User: The target is the single-stranded DNA-binding protein from Mycolicibacillus koreensis.
Target sequence: MQAPASAPQYAAPAGVGGAHRGPAPQIGTMSSGGGSIPDAHFNKPLLFRINGVVRRTSNYEKDASGNKIEFDAPIVDYLVFDEAAGNIEEVRGVTIMQKNIRRDLVEKYVAGEQAVAAIATHHRNPESAYSNAAKVLRPLDDENTTYGAEWTISTLRDVAIDEYHWWDRG
Starting binder sequence: MDVIFDPGQTFTEDEKEVARDTIDNFADDNPSFIANPENFAIVSLEDGALVVRYFDAAGKLVKENIFPKR

The predicted pose of the binder on its target:
């Protein structure tokens, strides 16, 4: 897993460079399986199945030598447990690029954990003189009731097995 | 996208972290923009605020984050 490094200082660029060649967006869907957990899935219980890890190069972070940072990114499926809507949403085949979230999921995968229950949320550093917030994962069993604390790993796993067939029941 | 901390200024670790978190959040919302190597962001301190500005390849300002000190 990569930790983010401080970006090196640059002289202002000349404003020239190569053309962008990113993947084409998927037509007619808002859940394209792109590289992020959308805001609509924040503050809801999530169950991740981590299918693997791929090596990526950052599009904006560089090390002290000016080289683009390389990092591991997890390839996941996840379920969204939206109690307010009464719905469960499945998202498949997402490579998570969100820095703190990808780091946490890769660490779990490397430790041999392929199923992770968590809530994506915003975390503001209380020591900061500024009001910005980072996107993070918090454990489902966090005692903070704002994150739907009544869901348990067992309940989420039962749904994944019985309704979505992620695994066989042992 | 290139991230440029104004070379005429010194930033605290708090300011660097705020800038990184802000740019990470922008990147989440703008994957095609950050994938273009001609685009850039400038981090600066202006009138007691931390400012991050994002420019396309033509030099057009497309977004600005301003964080006054609390």
């Amino acid at each position: 897993m990569q930790a983010p490094a401080s970006a090196p200082q640059y002289a202002a660029p000349a404003g020239v460079g190569g053309a962008h060649r990113g993947p084409a967006p998927q037509i007619g869907t808002m859940s394209s399986g792109g590289g992020s957990i959308p805001d609509a899935h924040f503050n809801k219980p999530l169950l991740f199945r981590i299918n693997g890890v791929v090596r990526r190069t950052s599009n904006y972070e560089k090390d002290a030598s000016g080289n683009k940072i390389e990092f591991d990114a997890p390839i996941v499926d996840y379920l969204v447990f939206d109690e307010a809507a009464g719905n469960i949403e499945e998202v498949r085949g997402v490579t998570i690029m969100q820095k703190n979230i990808r780091r946490d999921l890769v660490e779990k995968y490397v430790a041999g954990e392929q199923a992770v229950a968590a809530i994506a949320t915003h975390h503001r550093n209380p020591e900061s003189a500024y009001s910005n917030a980072a996107k993070v994962l918090r454990p489902l069993d966090d005692e903070n009731t704002t994150y739907g604390a009544e869901w348990t790993i067992s309940t989420l796993r039962d749904v994944a097995i019985d309704e979505y067939h992620w695994w066989d029941r042992g | 996208m290139d991230v440029i901390f104004d070379p005429g200024q010194t930033f605290t670790e708090d300011e660097k972290e705020v800038a990184r978190d802000t740019i990470d959040n922008f990147a989440d919302d703008n994957p095609s923009f950050i994938a273009n190597p001609e685009n850039f962001a400038i981090v600066s301190l202006e009138d007691g605020a931390l400012v991050v500005r994002y420019f396309d390849a033509a030099g057009k300002l497309v977004k600005e984050n301003i964080f006054p000190k609390r």
Every structure, contact and ranking discussed here is computed by a prediction model; none of it has been measured in the laboratory.
The first trial is F67D, on the binder's last strand. What does swapping an aromatic ring for a small acid do?

Expert: It comes out ahead in the prediction, so Asp67 is carried forward. Phe67 packs against the target's Tyr130 and Asn132. Asp67 still packs on Tyr130, now also touches Ser131, and its side chain hydrogen-bonds to the backbone of target Ser131 and Asn132. There is a cost: binder Val18 loses its backbone hydrogen bond and its packing with Asn132. A likely reason for the gain is that a polar acid can satisfy polar backbone groups that a phenyl ring cannot.

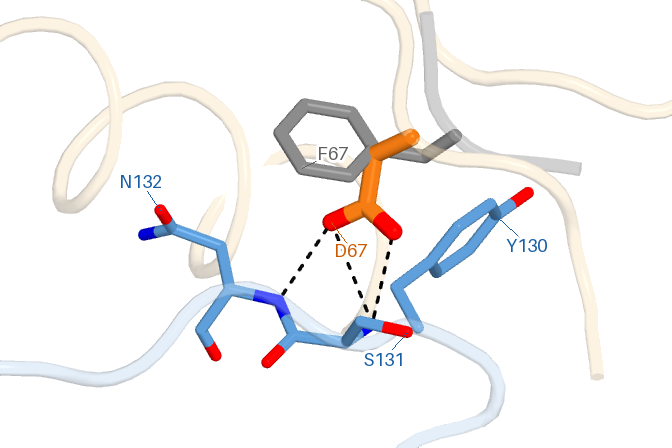
Close-up of F67D, with the old side chain in gray, the new one in orange and target residues Tyr130, Ser131 and Asn132 in blue. Each close-up shows one of several predicted models, with close polar atoms joined by dashes; some don't hold up in repeat predictions, and the text doesn't count them.

User: Next is N25M, in the middle of the first helix. Does a longer, greasier side chain help there?

Expert: No, this replacement comes out far behind in the prediction, and Asn25 stays. The Asn25 side chain hydrogen-bonds to the backbone of the target's Ala133. Met25 cannot make that bond and packs on target Lys135 instead. Nearby, binder Asp24 loses its salt bridge with target Lys99. The lost polar contact at Ala133 probably matters, since methionine has nothing to replace it with.

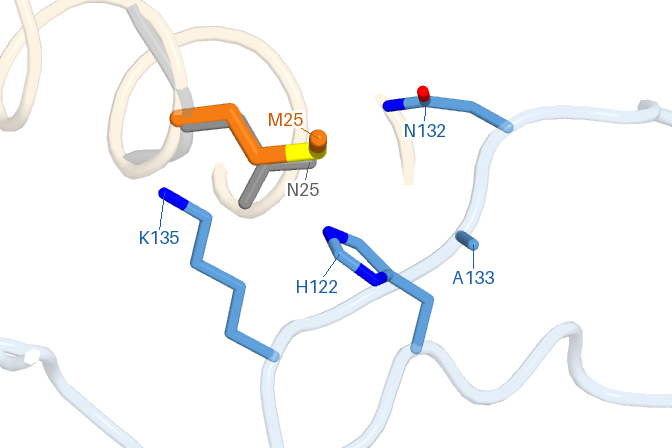
Close-up of N25M beside target residues His122, Asn132, Ala133 and Lys135.

User: What if position 25 takes an aromatic ring while the binder's first residue becomes polar: N25F with M1Q?

Expert: The pair falls far behind the best design so far in the prediction, and neither change is kept. Before, Met1 pairs backbone to backbone with target Asn59 and packs on target Tyr60, while Asn25 holds the Ala133 backbone. Afterwards the model gives no reliable placement, so there are no new contacts to interpret. Phenylalanine, like methionine, lacks the polar group that asparagine offers, which may contribute, but the trial cannot separate the two replacements.

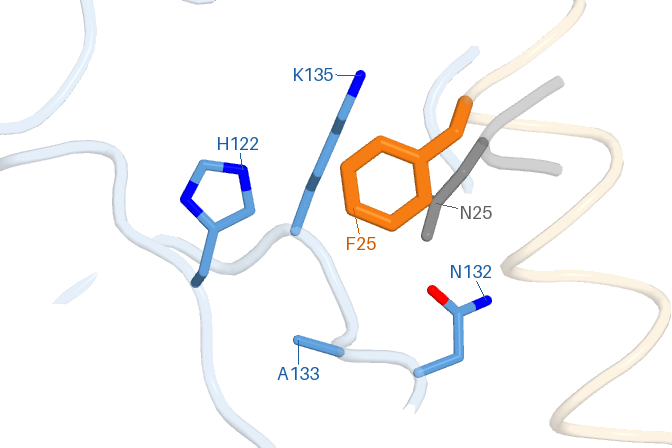
Close-up of N25F beside target residues His122, Asn132, Ala133 and Lys135.

User: Further along the same helix, the next trial combines R20I and D28H. Arg20 sits near a target lysine, and Asp28 near another. What happens?

Expert: The prediction puts this pair level with the best design so far, which stays unchanged. Arg20 lies close to target Lys99, a like-charge neighbor; Ile20 packs on target Glu61 and Lys99 instead. Asp28 has a salt bridge with target Lys135 and a hydrogen bond to Gln98. His28 loses both but packs on target Ser36, Met97 and Gln98. One plausible reading is that gained packing offsets lost polar contacts, though the two effects cannot be told apart.

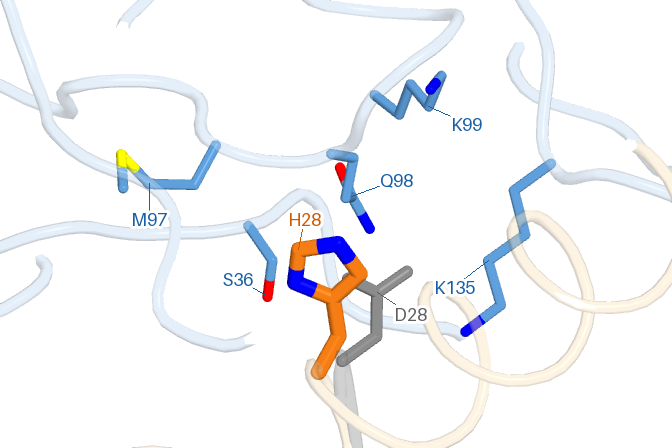
Close-up of D28H beside target residues Ser36, Met97, Gln98, Lys99 and Lys135.

User: Now both ends of the binder change: M1I at the start and P68A on the last strand. How does that pair fare?

Expert: It comes out behind in the prediction, so Met1 and Pro68 remain. Ile1 keeps what Met1 had: the backbone pairing with target Asn59 and the packing on Tyr60. Pro68 only grazes the target, whereas Ala68 gains backbone hydrogen bonds with target Ser131. On paper that looks like an improvement, so the local contacts do not explain the drop. Binder Asp24 does lose its salt bridge with target Lys99, but that also happens in the previous trial, which comes out level.

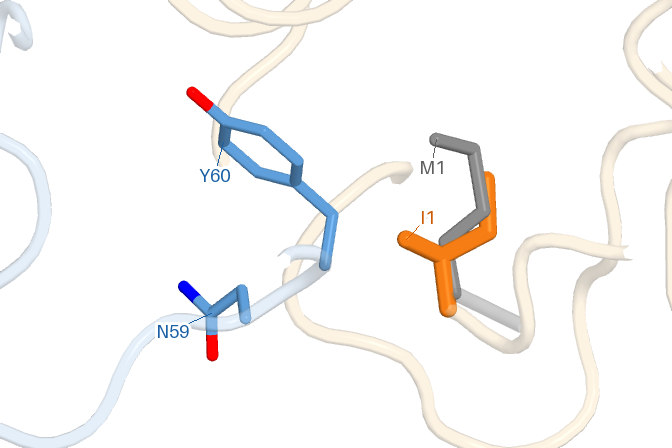
Close-up of M1I beside target residues Asn59 and Tyr60.

User: Two acids on the first helix are replaced next: E15H and D28S. Does losing that negative charge matter?

Expert: Not noticeably: the result is a tie in the prediction, and the best design so far keeps both acids. His15 does the same work as Glu15, hydrogen-bonding to and packing on target Tyr130. Ser28 gives up the salt bridge with target Lys135 but keeps a hydrogen bond to Gln98, and its backbone bonds to target Ser36. Neighboring binder Asp29 picks up a salt bridge with Lys135, which may compensate for the missing charge.

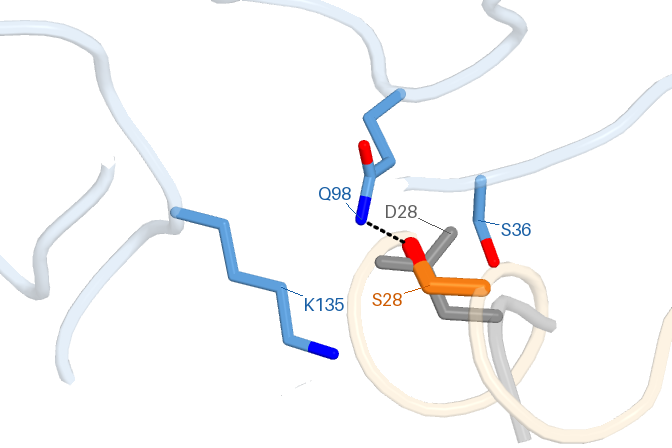
Close-up of D28S beside target residues Ser36, Gln98 and Lys135.

User: E15H returns, this time with M1L. Is leucine a fair stand-in for methionine at the binder's first position?

Expert: By this prediction, yes: the pair is again about even with the best design so far, and is not carried forward. Leu1 preserves the backbone pairing with target Asn59 and the packing on Tyr60, and His15 preserves the contacts with Tyr130. Similar size and greasiness probably make leucine interchangeable with methionine here. Binder Asp24 loses its salt bridge with target Lys99 once more, without a visible penalty.

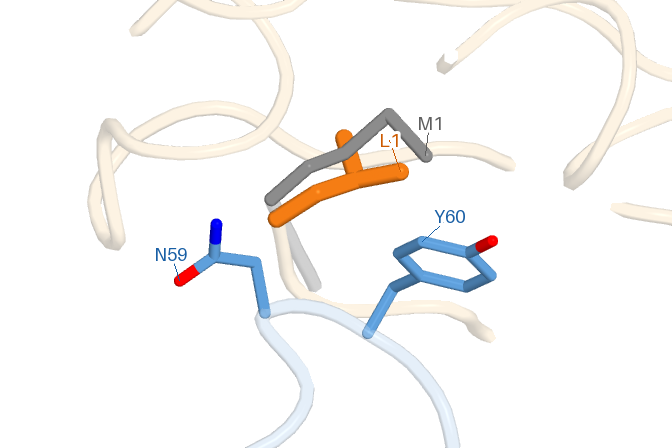
Close-up of M1L beside target residues Asn59 and Tyr60.

User: Position 28 now gets the opposite charge: D28R, together with P31L at the start of the second helix. What does the model say?

Expert: This one drops far behind in the prediction, and Asp28 and Pro31 stay. Arg28 finds a salt bridge with target Asp39, but it sits near target Lys135, the residue Asp28 had paired with. Pro31 has no steady contact beforehand, and Leu31 only brushes target Ser32, Gly34 and Gly35. Repulsion between Arg28 and Lys135 is a reasonable suspect, although the leucine could share the blame.

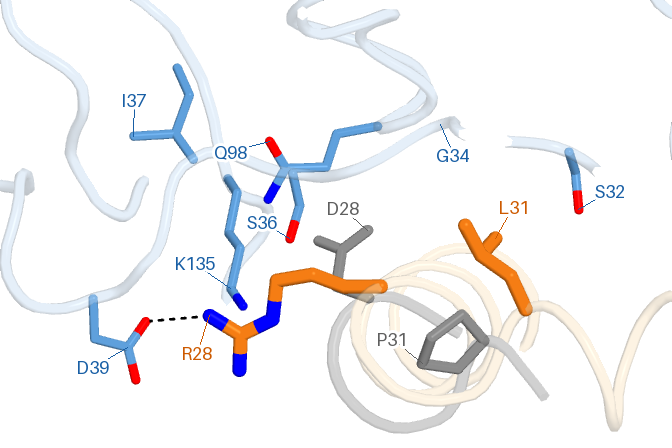
Close-up of D28R and P31L beside target residues Ser32, Gly34, Ser36, Ile37, Asp39, Gln98 and Lys135.

User: At the binder's tail, Arg70 sits close to the target's Arg124. The next trial is K69R with R70E. Does removing that like-charge pair help?

Expert: It does not; the double replacement comes out behind in the prediction, leaving Lys69 and Arg70 in place. Arg70 packs on target Arg124, Ala129 and Tyr130, and pairs with Ala129 through its backbone. Glu70 keeps the backbone pairing but packs only on Tyr130 and Ser131. Arg69 still packs on Tyr130 but loses Ala129. Reduced packing at the tail may outweigh the relief of charge, with the share of each replacement unknown.

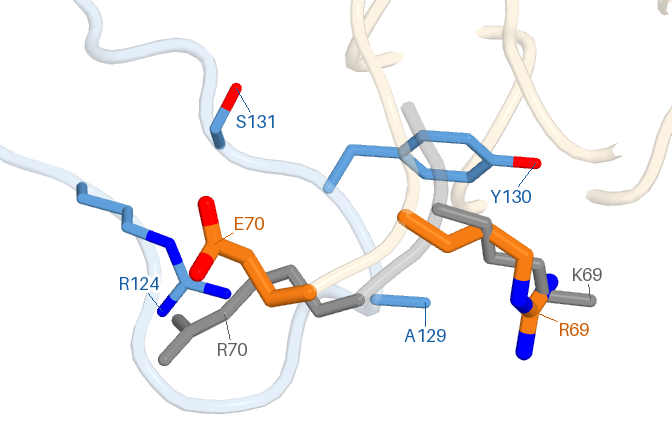
Close-up of K69R and R70E beside target residues Arg124, Ala129, Tyr130 and Ser131.

User: Position 68 comes up again, alone this time: P68E. Can an acid do more than the proline?

Expert: It makes more local contacts, yet comes out behind in the prediction, so Pro68 is retained. Glu68 gains backbone hydrogen bonds with target Ser131, as Ala68 did. Next door, however, binder Asp67 loses its packing on target Tyr130 and its side-chain hydrogen bond to the Ser131 backbone. Disturbing Asp67 is a possible cause, because that residue's contacts arrived with an improvement.

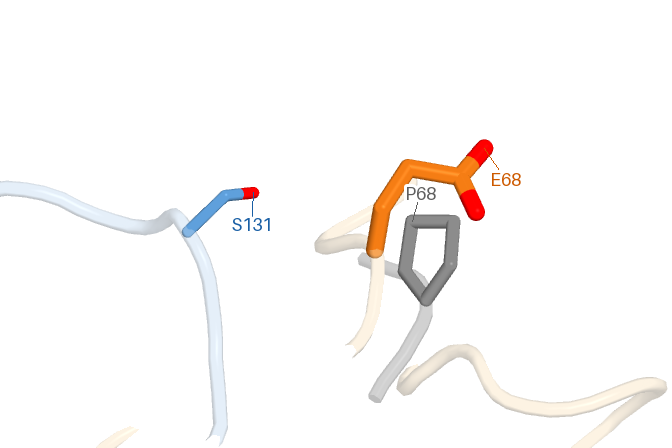
Close-up of P68E beside target residue Ser131.

User: Then a lysine is tried at position 25, paired with a change on the third strand: N25K and L50Y. Where does that land?

Expert: Far behind the best design so far in the prediction; Asn25 and Leu50 are kept. Asn25 bonds to the Ala133 backbone, and Leu50 packs on target Tyr130. With both replaced, the model no longer settles on a trustworthy arrangement, so the new side chains' contacts cannot be described. Lysine is polar but, like methionine and phenylalanine, larger than asparagine, so tight space at position 25 may be part of the problem. Tyr50 cannot be cleared.

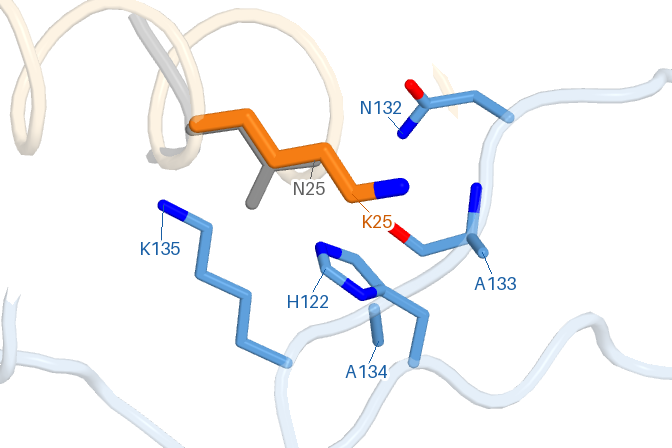
Close-up of N25K, laid onto the earlier design's pose, beside target residues His122, Asn132, Ala133, Ala134 and Lys135.

User: R70D puts a shorter acid at the tail, with Lys69 untouched. Does it fare differently from glutamate?

Expert: It also comes out behind in the prediction, and Arg70 stays. Asp70 turns the like-charge contact into a salt bridge with target Arg124 and keeps the backbone pairing with Ala129. What disappears is Arg70's packing on Arg124, Ala129 and Tyr130. Because this replacement stands alone, the loss belongs to position 70. The long arginine side chain is probably worth more for its packing than the new salt bridge returns.

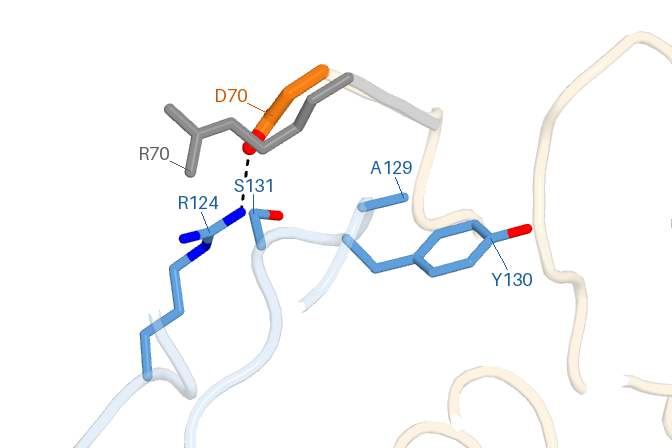
Close-up of R70D beside target residues Arg124, Ala129, Tyr130 and Ser131.

User: On the binder's first strand, Asp2 faces the target's Lys62. What follows from D2L, made together with A49V on the third strand?

Expert: The pair comes out far behind in the prediction, so Asp2 and Ala49 remain. Asp2 forms a salt bridge with target Lys62; Leu2 merely grazes that lysine. Ala49 has a marginal contact with target Tyr130, and Val49 has no steady one. Losing a charge partner for Lys62 is the more visible change, and may explain much of the fall, but A49V is not tested separately.

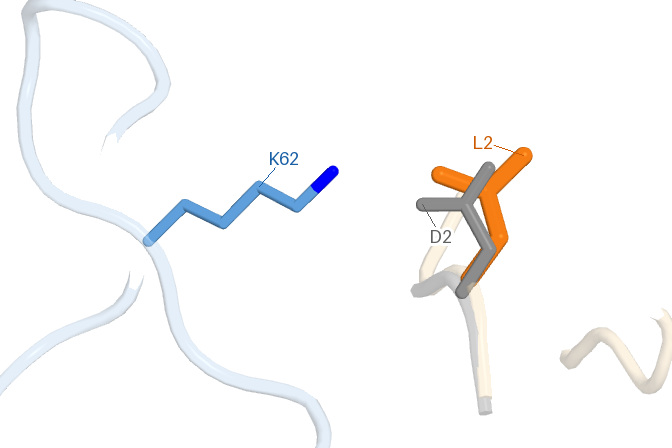
Close-up of D2L beside target residue Lys62.

User: Two conservative changes follow: D21E on the first helix and I34V on the second. Can such small steps move the ranking?

Expert: They can: the pair comes out ahead in the prediction, and Glu21 and Val34 join Asp67 in the best design so far. The contacts barely register why. Glu21 packs on target Ala134 just as Asp21 did, while Val34 keeps target Tyr60 but gives up Asn59. Elsewhere, binder Asp28 gains a hydrogen bond to target Ser36. Nothing here isolates which replacement helps.

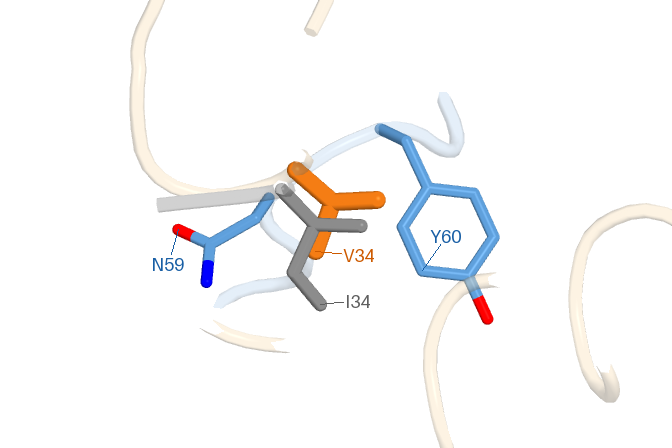
Close-up of I34V beside target residues Asn59 and Tyr60.

User: From that new base, the first helix is changed at two neighboring contact points: E15W and V18K. How do they do?

Expert: They come out far behind in the prediction, and are dropped. Glu15 hydrogen-bonds to and packs on target Tyr130, and Val18 packs on the same tyrosine. The variant has no dependable predicted pose, so its contacts are unknown. Trp15 is much bulkier than the histidine tolerated earlier, and Lys18 puts a charge where a small greasy residue sat; either could be at fault.

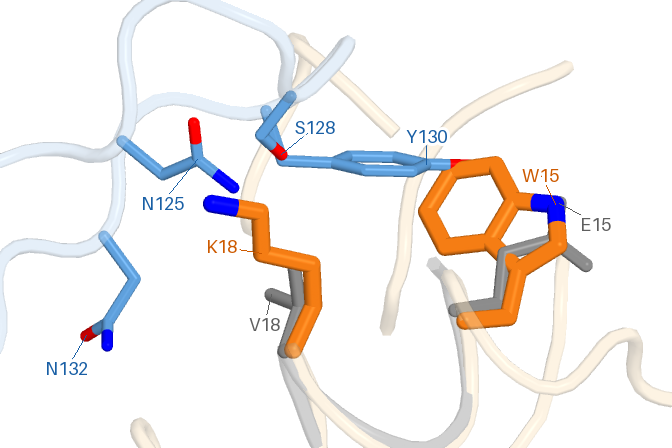
Close-up of E15W and V18K, laid onto the earlier design's pose, beside target residues Asn125, Ser128, Tyr130 and Asn132.

User: Asp2 is replaced again, now by an aromatic, while the tail lysine is trimmed: D2Y and K69A. Is that any better than leucine at position 2?

Expert: No. The prediction again ranks the result far behind, and Asp2 and Lys69 stay. The replacements remove the acid that pairs with target Lys62 and the long side chain that packs on target Ala129 and Tyr130. The model cannot place the altered binder with confidence. Tyrosine, like leucine, carries no negative charge for Lys62, a likely weakness, though K69A may add to it.

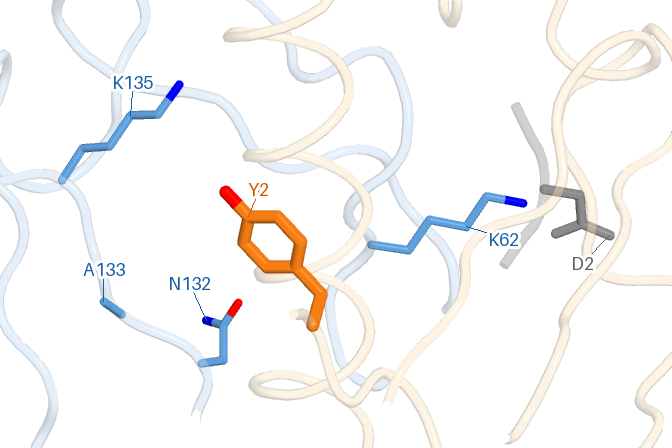
Close-up of D2Y, laid onto the earlier design's pose, beside target residues Lys62, Asn132, Ala133 and Lys135.

User: The first helix changes again with K16L and E21V. Position 16 has no steady target contact, while Glu21 packs on Ala134. What does the pair do?

Expert: It comes out ahead in the prediction and becomes the best design so far. Val21 packs on target Asn132, Ala133 and Ala134, where Glu21 reached only Ala134. Leu16, like Lys16, has no steady contact with the target. A greasy side chain probably suits the alanines better than a charged one, but how much Leu16 contributes stays open.

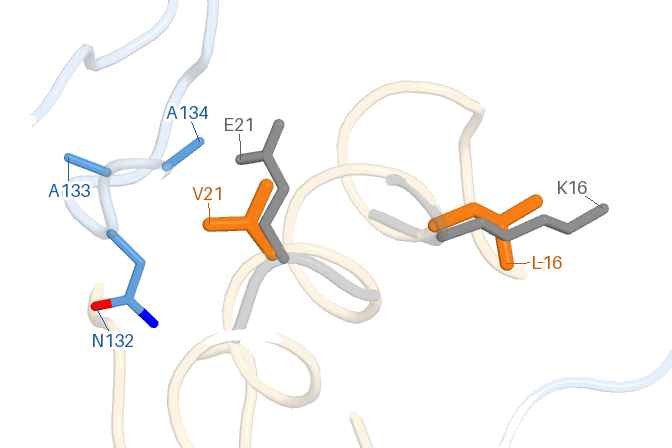
Close-up of K16L and E21V beside target residues Asn132, Ala133 and Ala134.

User: Which design is best overall, then, and how does it differ from the start?

Expert: The last one. It carries K16L, F67D and I34V, plus valine in place of the original Asp21, and comes out far ahead of the starting design in the prediction.
Final binder sequence: MDVIFDPGQTFTEDELEVARVTIDNFADDNPSFVANPENFAIVSLEDGALVVRYFDAAGKLVKENIDPKR

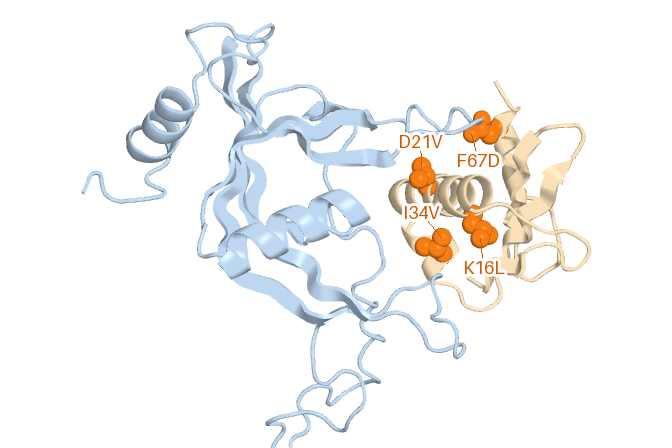
The whole final complex, with the target in pale blue, the binder in pale orange and the side chains that differ from the start as orange spheres.

User: What do the predictions say this target wants from a binder?

Expert: They favor a first helix that mixes polar and greasy contacts along target residues 128 to 135. Position 25 wants asparagine, bonded to the Ala133 backbone; methionine alone fares far worse, and phenylalanine and lysine do no better in pairs. Position 21 appears to favor a small greasy residue such as valine against Ala133 and Ala134. Position 15 accepts glutamate or histidine beside Tyr130. Position 28 tolerates aspartate, serine or histidine, but arginine near Lys135 looks risky.

At the edges, an acid at position 2 seems important for Lys62, and a greasy residue at position 1 suits Tyr60, with leucine an apparent equal of methionine. Valine at position 34 also keeps contact with Tyr60. On the last strand, aspartate at 67 is favored for the Ser131 and Asn132 backbone. Proline at 68 is best left alone, even though its replacements gain hydrogen bonds. Arginine at 70 is favored over either acid, despite its closeness to Arg124.

The broader lesson is to match the target's charges and exposed backbone without sacrificing packing, and not to judge a replacement by counting new bonds. Where replacements came in pairs, these preferences remain tentative.